User: The target is integration host factor subunit alpha from Azorhizobium caulinodans, part of a DNA-bending protein. What is its binding site like?

Target sequence: MAGRTITRADLCEAVYQQVGLSRTESAALVEMVLREIADCLAKGETVKLSSFGSFVVRDKGQRVGRNPKTGEEVPIEPRRVMVFKPSSILKNRINGRTGKAAGRE

Starting minibinder, 74 residues: PPPRTLNIPLRNEPGVEPDLGNPRERYRKAARIIMSLVEEAARELAAELVARGMGGDAAFAASAERVIYDLLNE

Computed backbone of the complex, before any changes:
């Protein structure tokens, strides 16, 4: 399975098989989860998923650039950037260090 | 005023089944399933970035960002 091409249909199928709802109910549930995440990020707020990580929005306010011909500063339009911050638990899982030993740090 | 952080608990306790008659339990289980699939897709995408020399943590973070971004904008 090529995991980098996951779609909402793939999510709906997994929810259908694992939650035991109808296909219609499963699709609605997937939409609800994704919409709540999208709405939160659209407000510039953080979405924290326990033991997984956080999606953080950085609101790059109006900035200035420099016109290379004249040296004049010009405004650059504001934009939002989403950043994912994995939790330590997730980082350890993806690196194959499940159940990381506490060690004598 | 509502918190500035949306917290979605992804509980995974063996031997304890959620009450799926409860809408919040259904939501949490669905969120867990979704993020499990996101992780799987992000691992596959990150493997390509690691092959090109990116560090594993950075590659996974960038891949997870891309996977979720595409799902949200589908």
């Amino acid at each position: 399975m090529a995991g980098r091409t996951i779609t909402r249909a793939d999510l709906c199928e997994a929810v259908y098989q694992q939650v035991g709802l109808s296909r219609t109910e499963s699709a609605a549930l997937v939409e609800m989860v994704l919409r709540e995440i999208a709405d939160c990020l659209a407000k510039g707020e953080t979405v924290k998923l326990s033991s997984f990580g956080s999606f953080v929005v950085r609101d790059k306010g109006q900035r200035v650039g420099r016109n290379p011909k004249t040296g004049e500063e010009v405004p650059i339009e504001p934009r939002r950037v989403m950043v994912f911050k994995p939790s330590s638990i997730l980082k350890n899982r993806i690196n194959g260090r499940t159940g990381k030993a506490a060690g004598r740090e | 005023p509502p918190p500035r952080t949306l917290n979605i608990p992804l509980r995974n306790e063996p031997g304890v089944e959620p009450d799926l008659g409860n809408p919040r339990e259904r939501y949490r289980k669905a969120a867990r399933i979704i993020m499990s699939l996101v992780e799987e897709a992000a691992r596959e995408l990150a493997a390509e970035l690691v092959a090109r020399g990116m560090g594993g943590d950075a590659a996974f973070a960038a891949s997870a960002e891309r996977v979720i971004y595409d799902l949200l904008n589908e």

Model: The site is a broad, largely hydrophobic surface spanning helices, strands and loops. The binder lays two helices across it and pairs a short strand with one of the target's. All structures and binding outcomes here are computed, not measured.

User: Would changing the binder's Glu74 to Gln be a step backward?

Model: Yes, predicted binding worsens slightly. This terminal residue touches the target's Arg8 and hydrogen-bonds to its backbone. Gln does the same and also reaches the target's Thr7 and Ile6 backbone, while elsewhere a backbone hydrogen bond between binder Arg4 and target Thr46 disappears. Losing a negative charge near Arg8 may offset the gains. The start remains the best design so far.

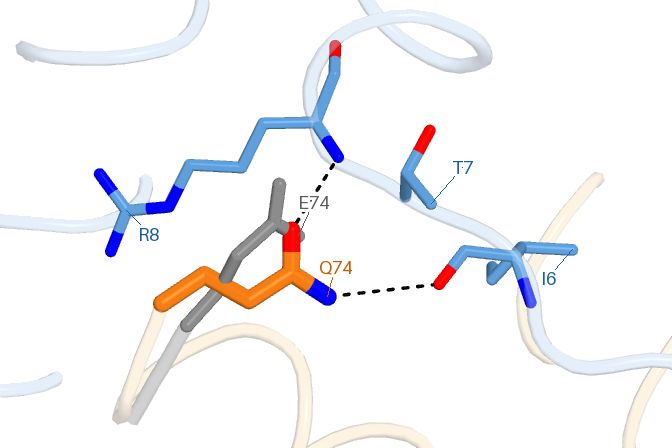
Glu74 to Gln, with the old side chain gray, the new one orange, and target Ile6, Thr7 and Arg8 blue. Dashes in these pictures mark polar contacts in a single prediction; the text follows the consensus of the predictions, so the two can differ.

User: Is Glu65 to Leu an improvement or a regression?

Model: Neither; it is predicted to perform on par. On the binder's second helix, Glu65 lies against target Val83 and Phe84 and hydrogen-bonds to the Phe84 backbone. Leu trades that bond for hydrophobic contact with target Phe55 and Met82, apparently an even exchange. It is not kept.

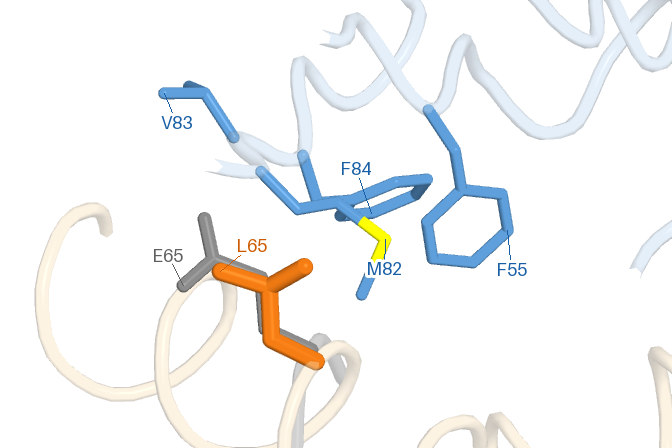
Glu65 to Leu beside target Phe55, Met82, Val83 and Phe84.

User: Does binding survive Thr5 to Gly, Asn7 to Glu and Glu74 to Gln intact?

Model: Yes, intact in the prediction, though no better. Gly5 gives up most of the binder loop's contact with target Thr46, while Glu7, on the strand, settles against the oppositely charged target Lys48. Gln74 still touches target Arg8 but loses the hydrogen bond. None is carried forward from this round.

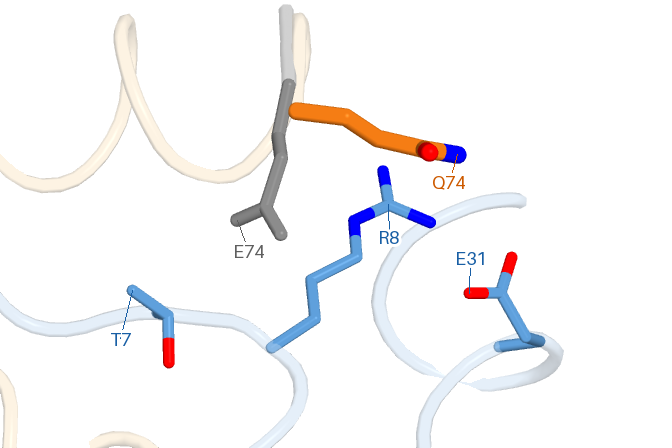
Glu74 to Gln beside target Thr7, Arg8 and Glu31.

User: Would Asp57 to Glu set the binder back?

Model: No, the prediction is more like standing still. Asp57, on the second helix, hydrogen-bonds to target Asn95. The longer Glu forms a salt bridge with target Lys91 instead. One polar partner seems as useful as the other, and Asp stays.

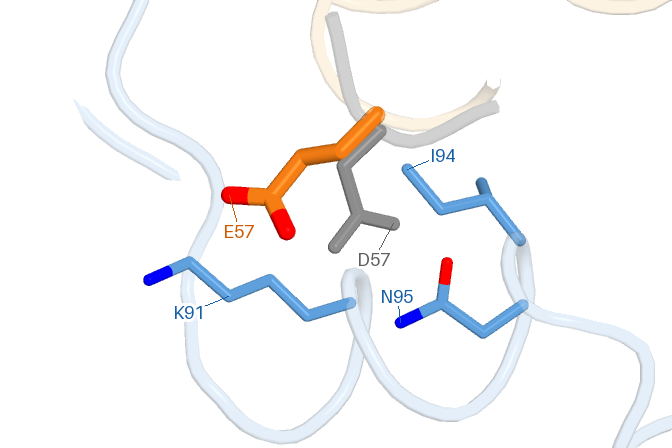
Asp57 to Glu beside target Lys91, Ile94 and Asn95.

User: Is Ile8 to Leu a gain or a loss against the best design so far?

Model: A slight predicted loss, so Ile stays. Both residues touch target Ile37 and Leu49 and keep the strand's backbone bonds to target Lys48 and Ser50. Those contacts don't explain the difference, though Ile, which branches close to the backbone, generally suits strands better.

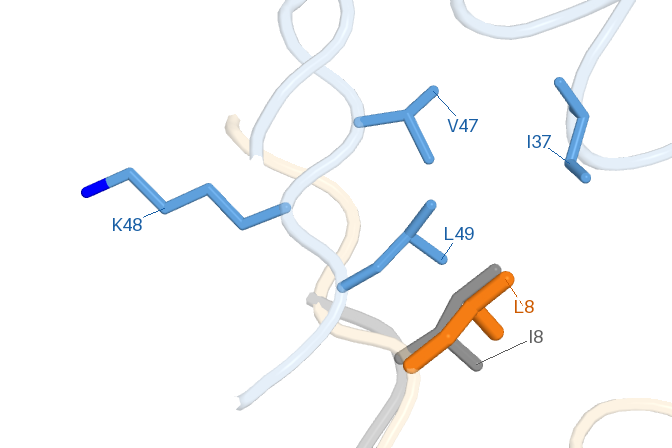
Ile8 to Leu beside target Ile37, Val47, Lys48 and Leu49.

User: Does binding withstand Ile68 to Asp?

Model: No, it is predicted to weaken greatly, and the change is dropped. Ile68, on the second helix, rests against target Phe55 and Met82. With Asp, the binder cannot be placed reliably, so its new contacts are unknown. Burying a charge against these nonpolar side chains is probably costly.

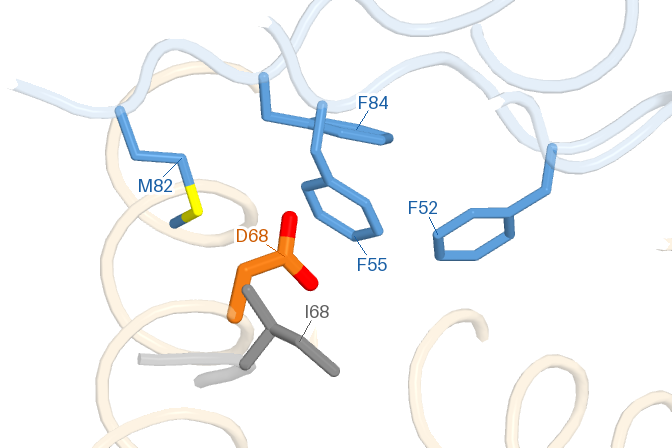
Ile68 to Asp with target Phe52, Phe55, Met82 and Phe84.

User: Would Tyr27 to Phe, Ala41 to Gln and Glu74 to Gln be a step backward?

Model: No, modelled binding stays about level. On the first helix, Phe27 lacks the hydroxyl for Tyr's hydrogen bond to target Glu36, but lies against Met32, Val33 and Glu36 there. Ala41 only touches target Ile6, whereas Gln also meets target Thr5 and bonds to the target backbone at Arg4 and Ile6. Gln74 keeps its hold on target Arg8. The set is not kept.

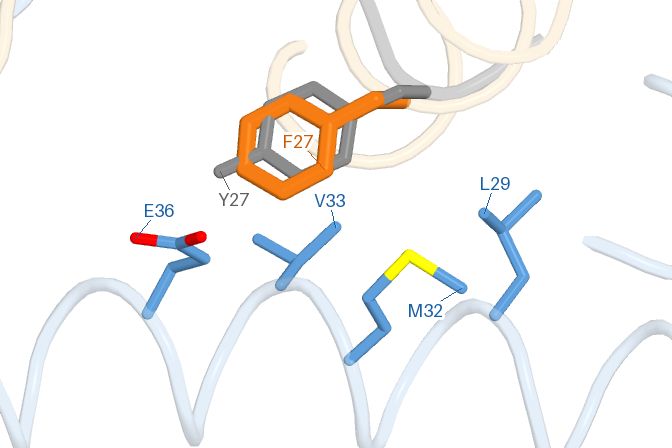
Tyr27 to Phe beside target Leu29, Met32, Val33 and Glu36.

User: Together, are Tyr27 to Ile, Glu44 to Gln and Ile68 to Val an improvement or a regression?

Model: A predicted regression, so they are discarded. Ile27 only grazes target Met32 and Val33, which the ring covers, and loses the bond to target Glu36. Binder position 44 remains peripheral, and the smaller Val68 still reaches target Phe55 and Met82. Reduced bulk at 27 or 68 could be responsible, but this round cannot separate the changes.

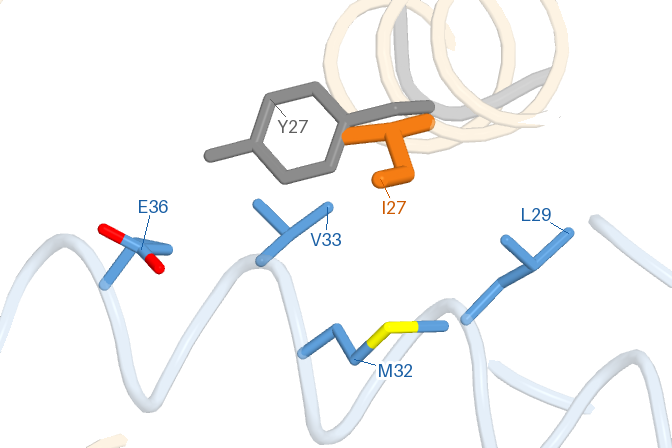
Tyr27 to Ile beside target Leu29, Met32, Val33 and Glu36.

User: Does binding survive Ala30 to Val intact?

Model: Yes, it is expected to stay about the same. Ala30, on the first helix, touches target Leu29, and Val extends to target Val15 and Val30. Meanwhile, binder Lys29 loses its hydrogen bond to target Gln18. There seems to be room for a larger hydrophobic group but no net reward, so Ala stays.

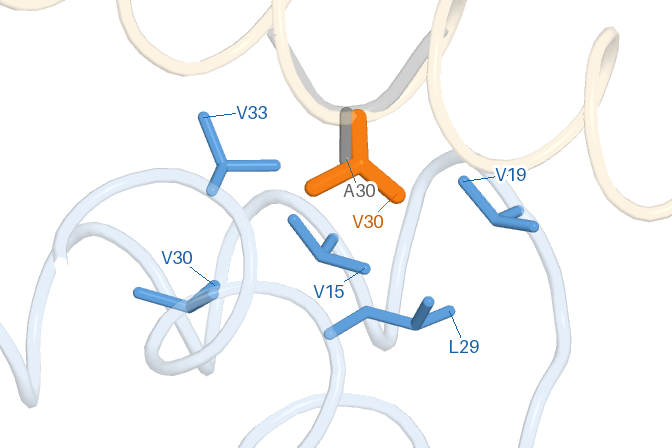
Ala30 to Val among target Val15, Val19, Leu29, Val30 and Val33.

User: Would Glu65 to Thr be a step backward?

Model: No, computed binding hardly moves. Thr keeps the hydrogen bond to the target's Phe84 backbone but leans on target Met82 in place of Val83 and Phe84. Taken with the Leu result, this suggests a tolerant position. Glu stays.

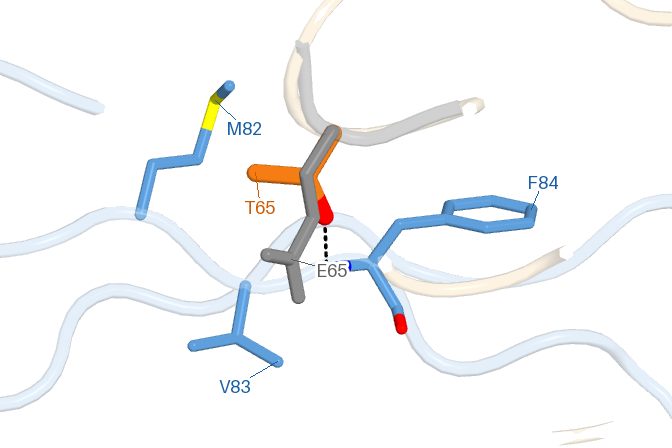
Glu65 to Thr beside target Met82, Val83 and Phe84.

User: Is Leu45 to Glu an improvement or a regression?

Model: Neither; the prediction is on par. This first-helix position has no lasting contact with the target as Leu or Glu, which probably explains why it accepts a charge. The start is still the best design so far.

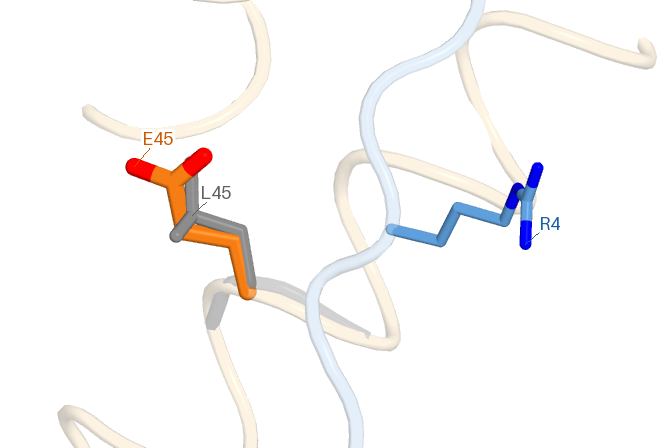
Leu45 to Glu with target Arg4.

User: Does binding hold up under Thr5 to Gly, Tyr27 to Phe and Ala41 to Gln?

Model: Yes, and it is predicted to improve slightly, making this the best design so far. Flexible Gly5 exchanges contact with target Thr46 for a backbone hydrogen bond to target Glu45. Phe27 again covers target Met32, Val33 and Glu36, and Gln41's amide again bonds to the target backbone at Arg4 and Ile6. None is tested alone, so the credit belongs to the set, which is carried forward.

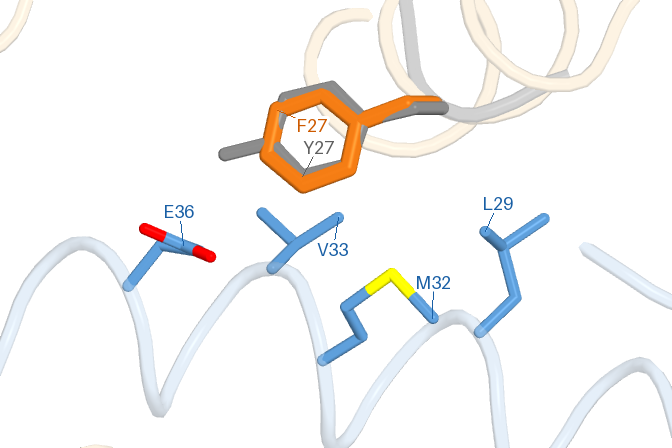
Tyr27 to Phe with target Leu29, Met32, Val33 and Glu36.

User: Would Ile68 to Met be a step backward from there?

Model: No, a slight predicted step forward, and it is kept. Met touches target Phe55 and Met82 just as Ile does, so the contacts don't explain the gain. Its longer, flexible, nonpolar chain may fit this patch more comfortably.

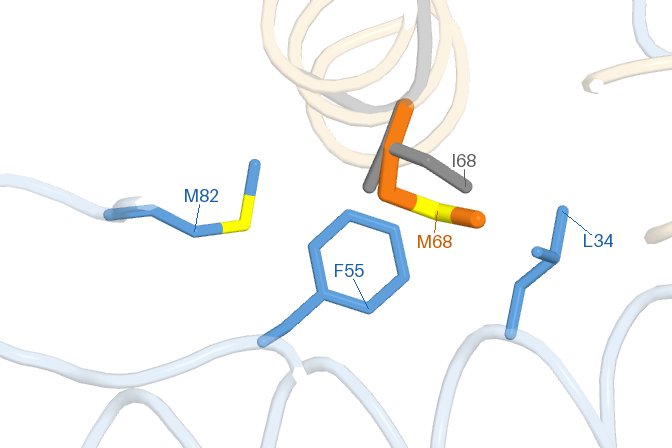
Ile68 to Met beside target Leu34, Phe55 and Met82.

User: Are Lys29 to Leu, Ile33 to Val, Tyr69 to Arg and Glu74 to Gln an improvement or a regression over that design?

Model: A clear predicted improvement, and all are kept. On the first helix, Leu29 loses Lys's bond to target Gln18 but remains against target Val19, a suitably nonpolar partner. Binder Val33 preserves Ile's contacts with target Ala14, Val15 and Gln18. Arg69, like Tyr, only brushes target Met82, and Gln74 adds a bond to the target's Ile6 backbone. Nearby, binder Arg26 gains a salt bridge with target Glu25. No single change can take the credit, and Gln74 alone is slightly unfavorable in the starting design.

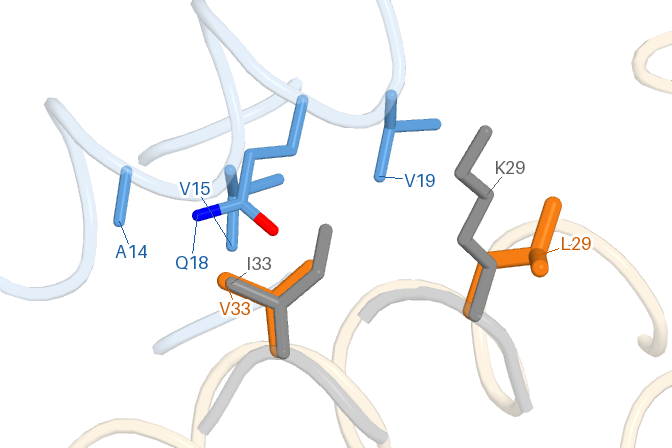
Ile33 to Val and Lys29 to Leu beside target Ala14, Val15, Gln18 and Val19.

User: Which design is best overall?

Model: That last variant, whose predicted binding is far better than the start's. It carries Gly5, Phe27, Leu29, Val33, Gln41, Met68, Arg69 and Gln74.

Final sequence: PPPRGLNIPLRNEPGVEPDLGNPRERFRLAARVIMSLVEEQARELAAELVARGMGGDAAFAASAERVMRDLLNQ

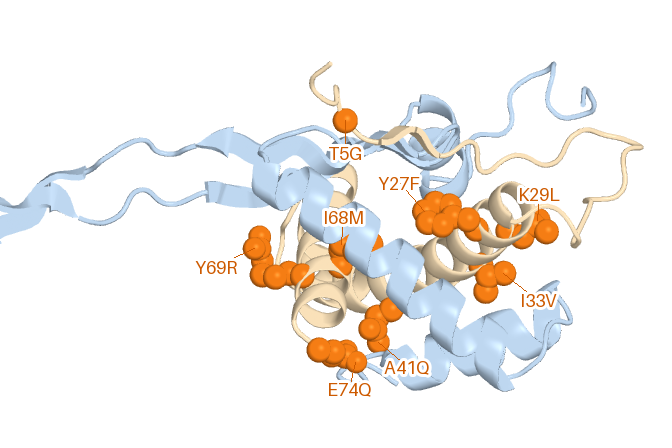
The final complex, with the target pale blue, the binder pale orange, and side chains that differ from the start as orange spheres.

User: What does this target want from a binder?

Model: The predictions favor broad hydrophobic coverage edged with hydrogen bonds to the target's backbone. Binder Leu6 and Ile8 pair along the target's strand. On the first helix, an aromatic ring at 27 and nonpolar residues at 30, 33, 34 and 37 cover the target's helices, while binder Leu10 and Met35 meet target Leu49 and Phe52. On the second helix, Phe60, Met68, Leu71 and Leu72 supply hydrophobic bulk. Binder Glu39 pairs with target Arg93, and amides at 41 and 74 reach the target's N-terminal backbone, though their gains appear only in combinations.

Binder positions 45, 57 and 65 tolerate the alternatives tried. The predictions argue strongly against Asp at 68, plainly against the set that shrinks 27 and 68, and mildly against Leu at 8. Added contacts alone do not guarantee better predicted binding.